Target, ACP-II from Arachnia propionica: MSISDLEATLIDVIAEILPDVDLASIHPESTLVELGANSVDRMEIISELLEVCGARVPMVEFVGASTVREIARRAGAKSPAMV

Starting minibinder: NSEEEEEKEEEIKRLNEIPDAILAKLFEKNLEEMKKQPGLSGKEMRKIVKKKVKPEAKVLEKIVEKMIKKILQ

This is the structural model for those sequences.
């Protein structure tokens, strides 16, 4: 998947898990914290993104990734290389 | 001085990442164990794991909050 496809997928996942967040308000520069995600919300979002994308990236690789763009980049950077 | 304040800010950022690092490993471990059980979708498994991990997340947040307060006092 391209980085922009991963960003779009991640935005959909965020809107699903955080129902109070308007999908139109989520942008690549948005942080999960400013969107209202607590620590376990962030884990749920990351794990669902990895499942949808078929990525085998360890979840700890996302520590310090705050924005939609950075999370998508890390999900794509190690996908299929883990095969 | 400003160098000391920058060091404190960097340490606080690092401390705030500790719960995520621990929870990422805990969440992933529990999710892998849930995958051994038939009949659950990925979404159902994540909801169960989220509920199981929440008490640990609250404990970790309190510990980190105390550590940050010591840095700032």
């Amino acid at each position: 998947m391209s980085i922009s496809d991963l960003e779009a997928t991640l935005i959909d996942v965020i809107a699903e898990i955080l129902p109070d967040v308007d999908l139109a308000s989520i942008h690549p520069e948005s942080t999960l914290v400013e969107l209202g995600a607590n620590s376990v919300d962030r884990m749920e979002i990351i794990s669902e993104l990895l499942e949808v994308c078929g990525a085998r990236v360890p979840m700890v690789e996302f520590v310090g990734a705050s924005t939609v763009r950075e999370i998508a980049r890390r999900a794509g950077a190690k996908s299929p290389a883990m095969v | 001085n400003s160098e000391e304040e920058e060091e404190k800010e960097e340490e606080i950022k690092r401390l705030n990442e500790i719960p995520d690092a621990i929870l990422a490993k805990l969440f992933e471990k529990n999710l892998e164990e849930m995958k051994k059980q038939p009949g659950l979708s990925g979404k159902e498994m994540r909801k169960i794991v989220k509920k199981k991990v929440k008490p640990e997340a609250k404990v970790l947040e309190k510990i980190v909050e105390k550590m940050i307060k010591k840095i700032l006092q």

The site on the target takes in Glu16 and Ile17, a helical stretch from Ser39 to Glu51, and the partly helical segment from Pro58 to Gly64. The binder faces it with two helices. Every structure and outcome here is computed, so effects on binding are plausible estimates rather than measurements.

Each trial mutates the baseline, meaning the best design so far. Mutations are always in the binder.

## Trial 1

Q: Binder Lys25 rests against target Val60, Glu28 lies against target Met59 and hydrogen-bonds to its backbone, and Glu56 has no steady contact. True or false: Lys25Arg, Glu28Gln and Glu56Val together change predicted binding very little.

A: False; predicted binding improves, and this becomes the baseline. The contacts are unchanged and do not explain the gain. Removing two negative charges may suit this acidic target, but no mutation is isolated.

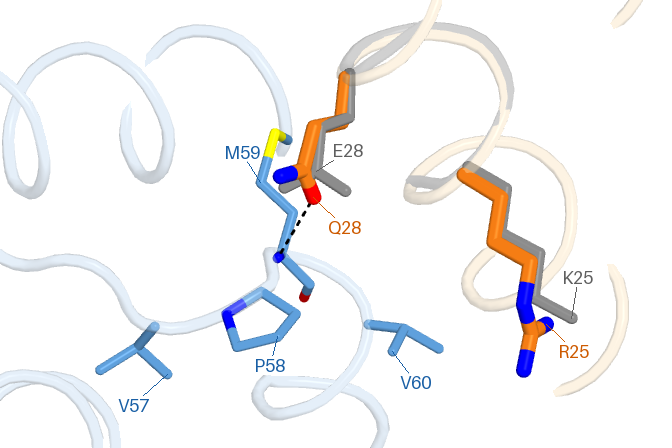
Glu28Gln and Lys25Arg beside target Met59 and Val60, with old side chains gray, new ones orange and target residues blue. The close-ups each come from a single predicted structure, whose polar contacts are dashed; a bond that most other predictions lack is treated as absent in the text.

## Trial 2

Q: Binder Val53 grazes target Val40. In which direction does Val53Leu push predicted binding?

A: Upward, and Leu53 joins the baseline. It still only grazes Val40, but binder Lys50 now also lies against target Glu44. Leucine favors helices more than valine does and may steady this part of the second helix.

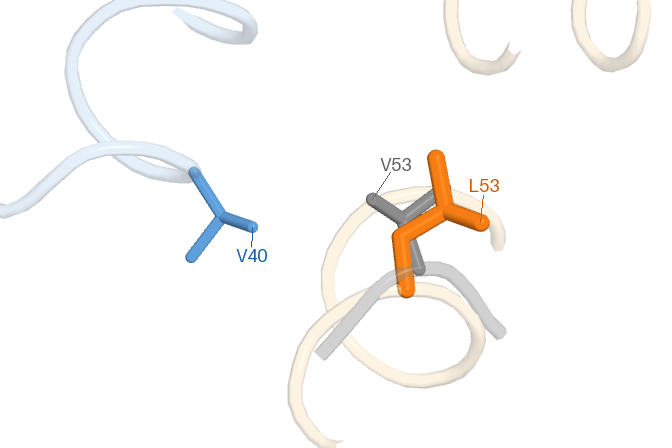
Val53Leu beside target Val40.

## Trial 3

Q: Binder Arg25 contacts target Val60, Gln28 holds target Met59, and Glu4 and Met34 have no steady partners. Should Glu4Thr, Arg25Tyr, Gln28Glu and Met34Leu go into an affinity-maturation round?

A: Optional; predicted binding seems unaffected, and the baseline stands. Tyr25 only brushes Val60, while Glu28 keeps the backbone hydrogen bond to Met59, which evidently forms with either an acid or an amide here.

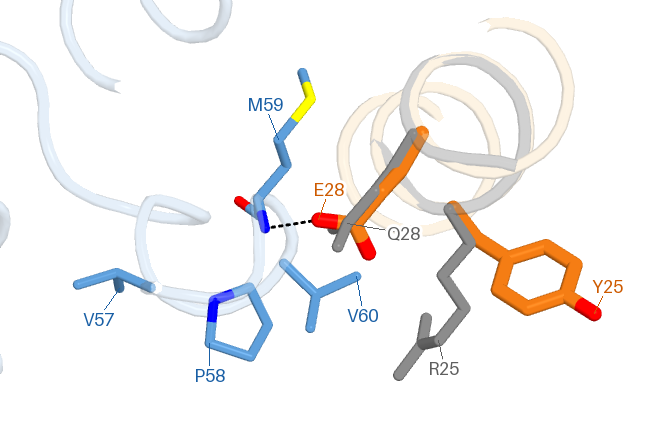
Gln28Glu and Arg25Tyr near target Met59 and Val60.

## Trial 4

Q: Binder Leu23 sits against target Met43. Suppose we introduce Leu23Phe: what happens to binding?

A: Predicted binding decreases, so Leu23 stays. Phe23 only skims target Ser39, Val40 and Met43. Binder Asp20 gains a hydrogen bond to Ser39, but binder Lys50 and Lys54 lose their packing against target Glu44 and Val40, respectively. The rigid ring probably fits poorly and shifts its neighbors.

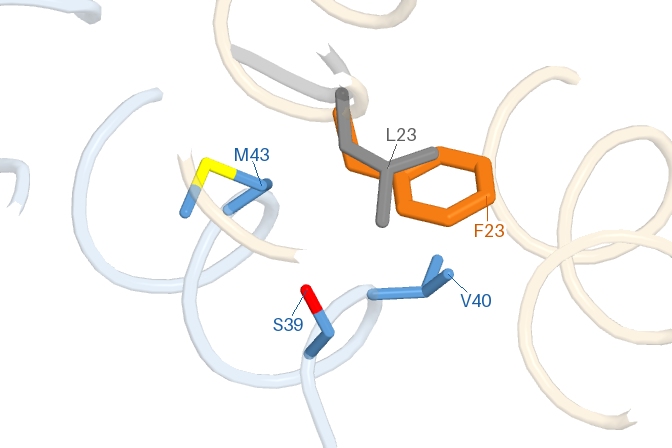
Leu23Phe beside target Ser39, Val40 and Met43.

## Trial 5

Q: Binder Glu17 leans on target Val63. If the binder carried Glu17Asn, would its predicted binding get stronger?

A: No, it would stay about the same, and the baseline is kept. Asn17 also reaches Val63, suggesting that this contact needs no charge.

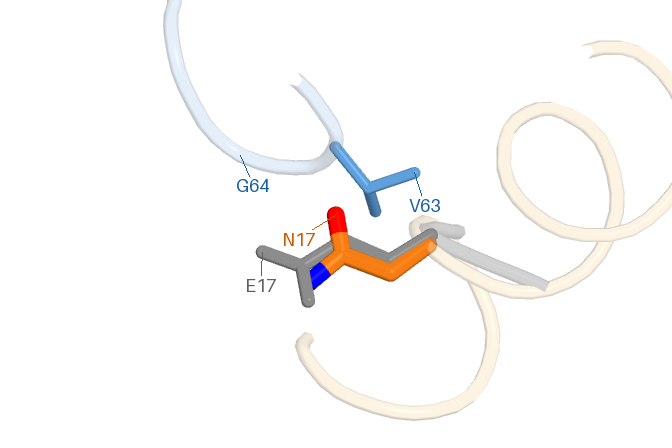
Glu17Asn near target Val63 and Gly64.

## Trial 6

Q: Binder Glu17 meets target Val63, Leu31 brushes target Ser47, and Met34 has no steady contact. True or false: Glu17Asn, Leu31Val and Met34Leu together change predicted binding very little.

A: True, so the baseline remains. Asn17 and Val31 keep the same contacts, and Leu34 adds none. These positions seem peripheral.

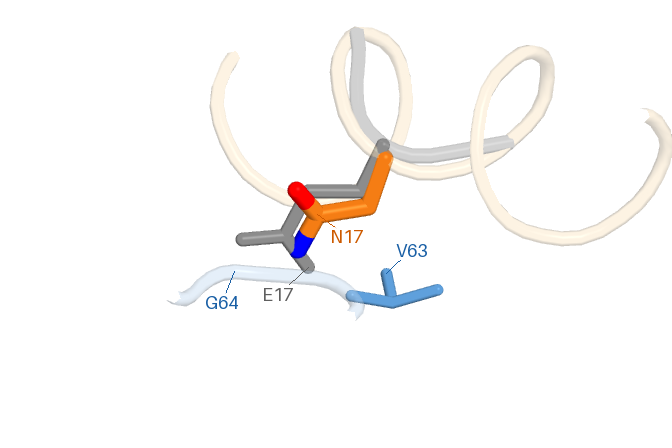
Glu17Asn next to target Val63 and Gly64.

## Trial 7

Q: Binder Asp20 forms a salt bridge with target Arg42 and touches target Met43. Leu31 grazes target Ser47, while Glu3 and Pro19 have no steady partners. Which way do Glu3Leu, Pro19Ala, Asp20Glu and Leu31Val push predicted binding?

A: Upward, and all four enter the baseline. Glu20 keeps the salt bridge, trades Met43 for target Val63, and hydrogen-bonds to the backbone of target Gly64. Binder Leu23 gains target Ser39, while Lys54 loosens from target Val40. Glutamate's reach may help, as may removing a proline from a helix, but their effects cannot be separated.

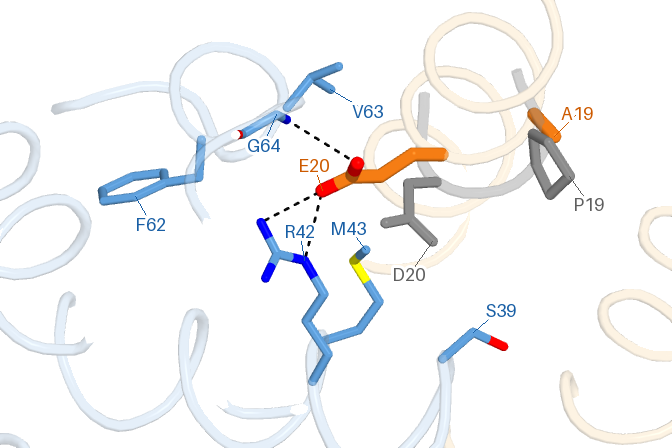
Asp20Glu and Pro19Ala near target Arg42, Met43, Val63 and Gly64.

## Trial 8

Q: Binder Phe27 nestles against target Met43, Glu44, Ser47 and Met59. Binder Ala21 grazes target Val60 and Val63, Gly42 target Glu51, and Lys54 target Val40. Should Ala21Phe, Phe27Ile, Gly42Leu and Lys54Ile go into affinity maturation?

A: No; they are predicted to undermine binding severely and are dropped. No reliable bound arrangement emerges. Losing the central ring or crowding two small positions could be responsible.

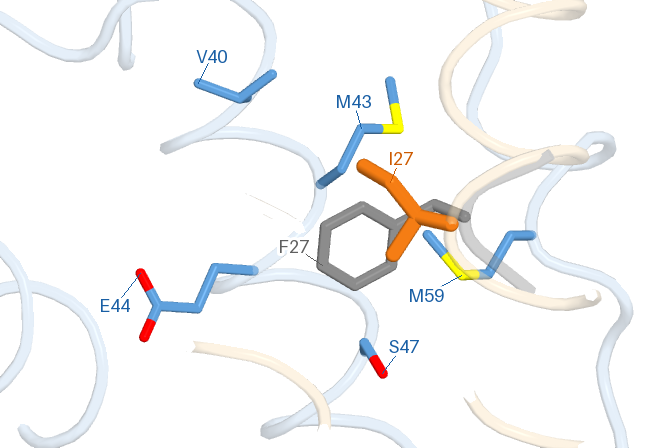
Phe27Ile overlaid on the baseline pose, near target Met43, Glu44, Ser47 and Met59.

## Trial 9

Q: Binder Arg46 lies along target Glu44, Ser47 and Glu48, forming salt bridges with Glu48 and Glu51. What happens to binding on introducing Arg46Tyr?

A: Predicted binding decreases, so Arg46 stays. Tyr46 keeps the packing and hydrogen-bonds to Glu51, but both salt bridges disappear. A neutral ring is probably a poorer partner for clustered glutamates.

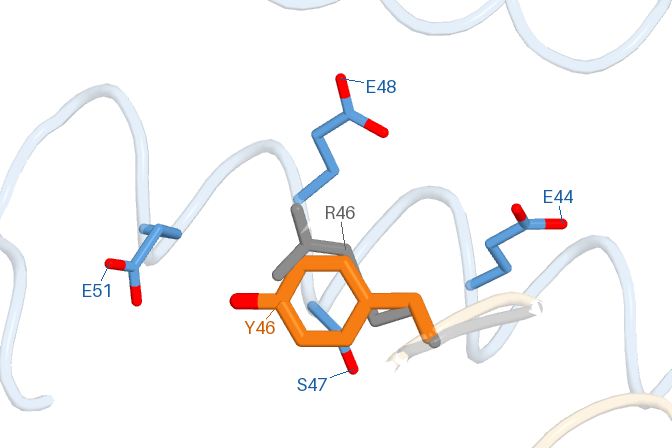
Arg46Tyr among target Glu44, Ser47, Glu48 and Glu51.

## Trial 10

Q: Binder Phe27 and Gln28 both contact target Met59. Lys50 touches target Val40 and forms salt bridges with target Asp41 and Glu44, while Lys54 brushes Val40. With Phe27Leu, Gln28Phe, Lys50Asn and Lys54Glu, would predicted binding get stronger?

A: No, it would weaken sharply, and the set is discarded. The binder's placement becomes too uncertain to read contacts. Losing the ring and two positive charges near an acidic surface are both plausible causes.

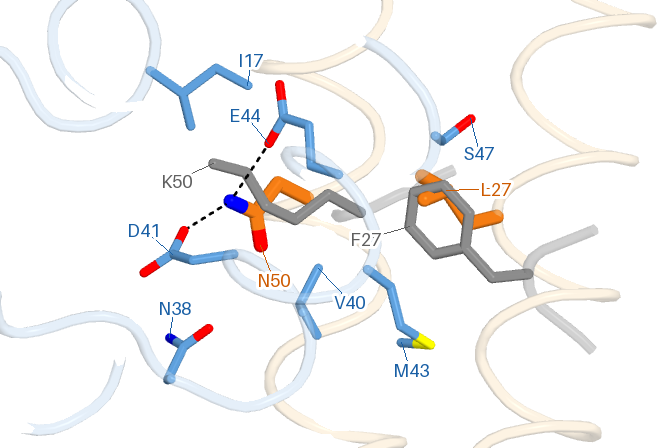
Phe27Leu and Lys50Asn near target Val40, Asp41, Met43 and Glu44.

## Trial 11

Q: Binder Leu23 and Phe27 share target Met43, Arg25 meets target Val60, and binder Lys43 forms salt bridges with target Glu16 and Glu48. True or false: Leu23Tyr, Arg25Ile, Phe27His and Lys43Leu change predicted binding very little.

A: False; predicted binding deteriorates greatly, and the baseline stands. No dependable complex is found. Disturbing hydrophobic packing and charge pairing together may be too much, though the blame cannot be divided.

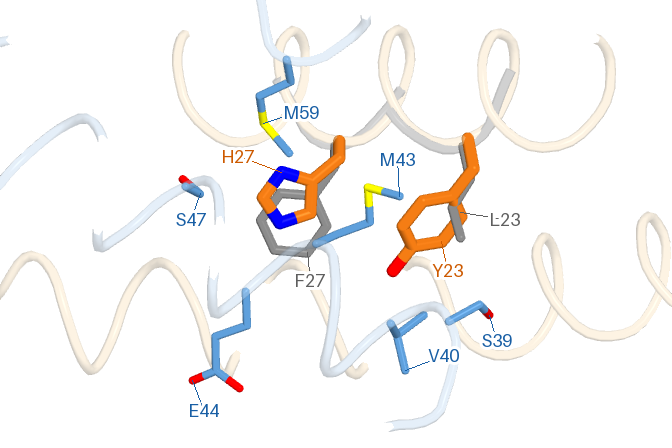
Phe27His and Leu23Tyr overlaid on the baseline pose, near target Ser39, Met43 and Met59.

## Trial 12

Q: Binder Glu17 touches target Val63, Glu20 links target Arg42, Val63 and Gly64, and Phe27 spans target Met43, Glu44, Ser47 and Met59. In which direction do Glu17Asn, Glu20Ser and Phe27Trp push predicted binding?

A: Downward, so none is kept. Asn17 still touches Val63, and Ser20 retains only that contact. Trp27 adds target Val40 and a hydrogen bond to Ser47, so more contacts need not mean a better design. Asn17 was neutral alone, leaving the bulkier ring or the shorter side chain at 20 as suspects.

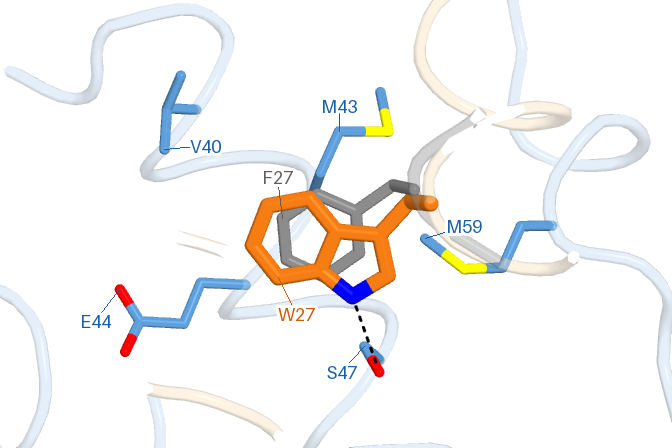
Phe27Trp among target Val40, Met43, Glu44, Ser47 and Met59.

## Trial 13

Q: Binder Gln28 holds target Met59, Arg46 pairs with target Glu48 and Glu51, and Lys47 grazes target Glu44. Should Gln28Tyr, Arg46Gln and Lys47Arg go into affinity maturation?

A: No; predicted binding falls steeply, and they are left out. The binder has no convincing placement. Neutralizing position 46 probably contributes, as in trial 9, and a ring at 28 may add to the damage.

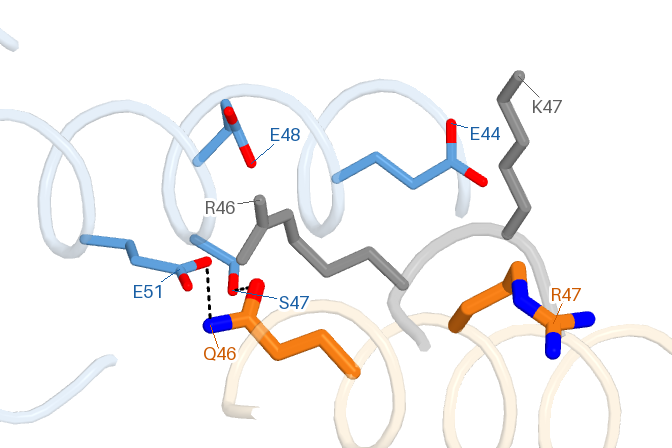
Arg46Gln and Lys47Arg near target Glu44, Ser47, Glu48 and Glu51.

## Trial 14

Q: Binder Phe27 contacts target Met43, Glu44, Ser47 and Met59. Suppose we introduce Phe27His alone: what happens to binding?

A: Predicted binding decreases, so Phe27 stays. His27 keeps only the methionines, and the interface rearranges. Binder Leu23 loses target Ser39, Ala24 loses target Met43, and Arg46 replaces Lys43 as the partner of target Glu16. Binder Lys35 gains a salt bridge to target Glu51, and Leu53 settles against target Val40. The smaller, more polar ring probably fills this hydrophobic spot less well.

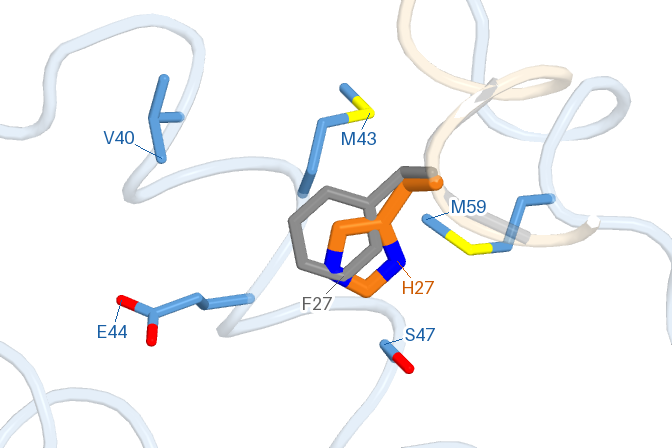
Phe27His among target Met43, Glu44, Ser47 and Met59.

## Trial 15

Q: Binder Glu20 pairs with target Arg42, Leu23 meets target Ser39 and Met43, and Arg46 pairs with target Glu48 and Glu51. If the binder carried Glu20Ala, Leu23Met and Arg46Tyr, would predicted binding get stronger?

A: No, it would be far weaker, and the baseline holds. The complex cannot be modelled with confidence. Tyr46 alone did less harm, so the changes at 20 or 23 probably compound it.

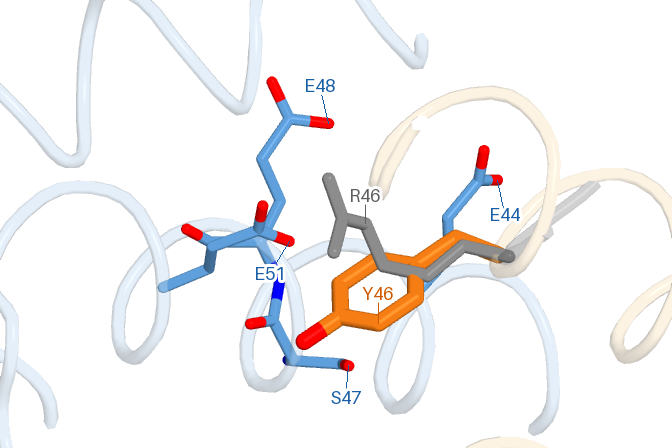
Arg46Tyr overlaid on the baseline pose, near target Glu44, Ser47, Glu48 and Glu51.

## Trial 16

Q: Binder Glu44, Val49 and Glu65 have no steady target contacts. True or false: Glu44Gln, Val49Thr and Glu65Ala change predicted binding very little.

A: True, and the baseline is unchanged. The new residues also stay clear of the target, although binder Lys43 loses its salt bridge to target Glu48. Simply removing negative charge from the binder seems insufficient for a gain.

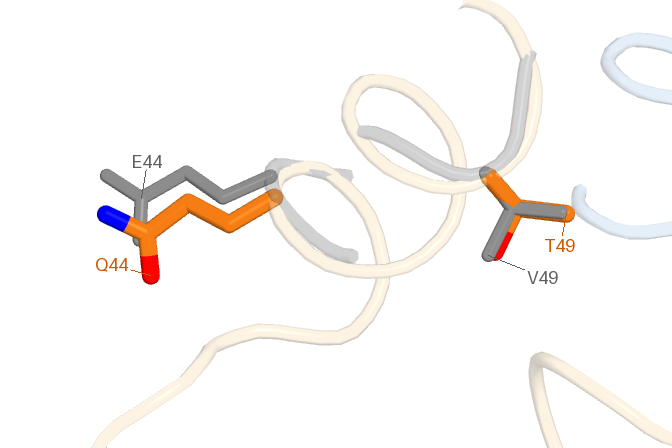
Glu44Gln and Val49Thr, with no target residue close enough to draw.

## Trial 17

Q: Binder Ala21 brushes target Val60 and Val63, Ala24 fits against target Met43, Met59 and Val60, and Arg46 pairs with target Glu48 and Glu51. Which way do Ala21Gly, Ala24Gly and Arg46Lys push predicted binding?

A: Downward, so they are set aside. Lys46 keeps both salt bridges, though its packing shifts from target Glu44 to Glu51, and binder Lys43 loses Glu48. Gly21 keeps its light contacts, while Gly24 only skims the methionines. The glycines may cost packing and helix stability, but lysine's share is unknown.

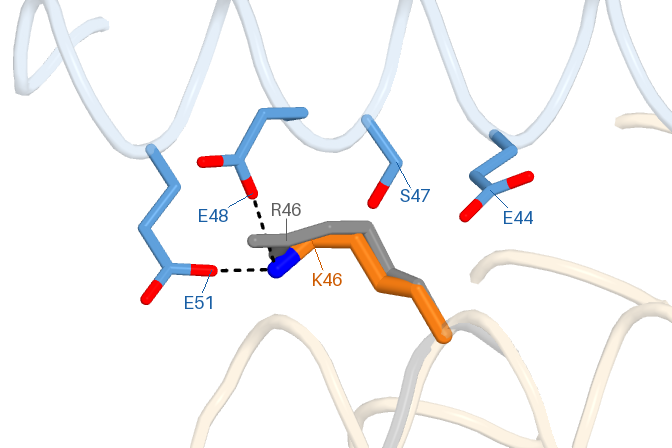
Arg46Lys among target Glu44, Ser47, Glu48 and Glu51.

## Trial 18

Q: Binder Glu17 rests on target Val63. Should Glu17Leu go into affinity maturation?

A: Optional; predicted binding seems unaffected, and Glu17 stays. Leu17 makes the same contact. Acidic, polar and hydrophobic side chains perform alike here, perhaps because the position is largely exposed.

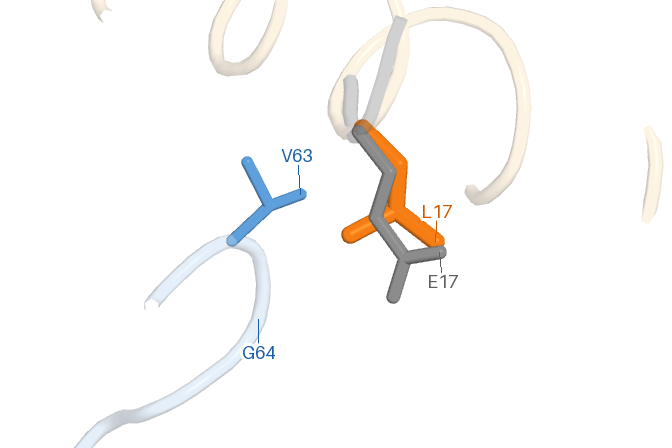
Glu17Leu near target Val63 and Gly64.

## Trial 19

Q: Binder Glu20 engages target Arg42, Val63 and Gly64, Lys54 grazes target Val40, and Glu33 and Met45 have no steady partners. What happens to binding with Glu20Ser, Glu33Tyr, Met45Ala and Lys54Leu?

A: Predicted binding stays put, as does the baseline. Ser20 keeps only Val63, Leu54 brushes target Asn38 and Val40, and binder Lys35 gains a salt bridge to target Glu51. Glu20's polar links thus seem dispensable or replaceable, which points toward Trp27 as the problem in trial 12.

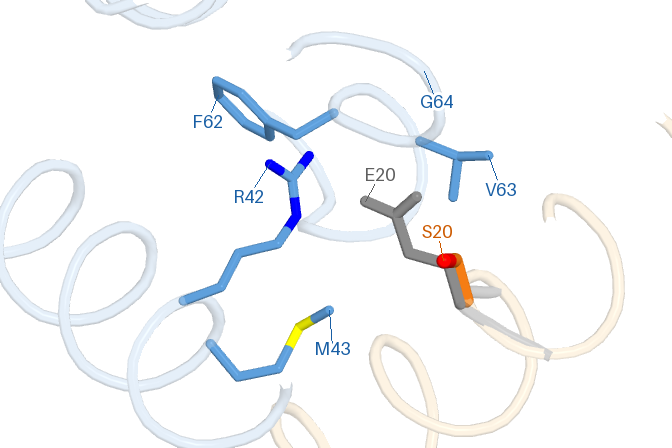
Glu20Ser near target Arg42, Val63 and Gly64.

## What the target favors

The best design comes from trial 7 and carries Glu3Leu, Pro19Ala, Asp20Glu, Lys25Arg, Glu28Gln, Leu31Val, Val53Leu and Glu56Val. Its modelled interface is confident, and it is predicted to bind far better than the start.

Final sequence: NSLEEEEKEEEIKRLNEIAEAILARLFQKNVEEMKKQPGLSGKEMRKIVKKKLKPVAKVLEKIVEKMIKKILQ

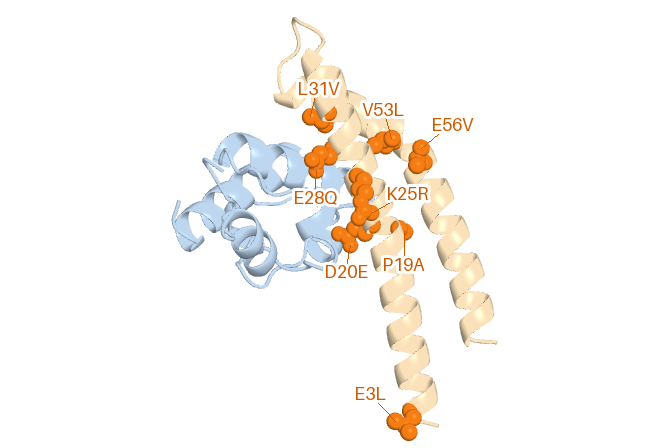
The final complex, with the target pale blue, the binder pale orange and side chains that differ from the start as orange spheres.

On the binder's first helix, the predictions favor hydrophobic side chains of the proper size around target Met43, Met59 and Val60: Phe27 at the center, with Leu23 and Ala24 alongside. Gln or Glu at binder position 28 supplies a hydrogen bond to the Met59 backbone. Binder Glu20 suits target Arg42 and Gly64 but appears replaceable, and position 17 is tolerant.

On the second helix, they favor long, positive side chains facing the target's acids: Arg46 for Glu48 and Glu51, Lys50 for Asp41 and Glu44, and Lys43 for Glu16 and Glu48. Only Arg46 is tested alone. Leucine is preferred to valine at binder position 53.

The predictions argue most directly against histidine at binder position 27, phenylalanine at 23 and tyrosine at 46. On evidence from combined mutations, they also discourage other replacements for Phe27, glycines at 21 and 24, rings at 28, and removing the lysines that face the target's acids.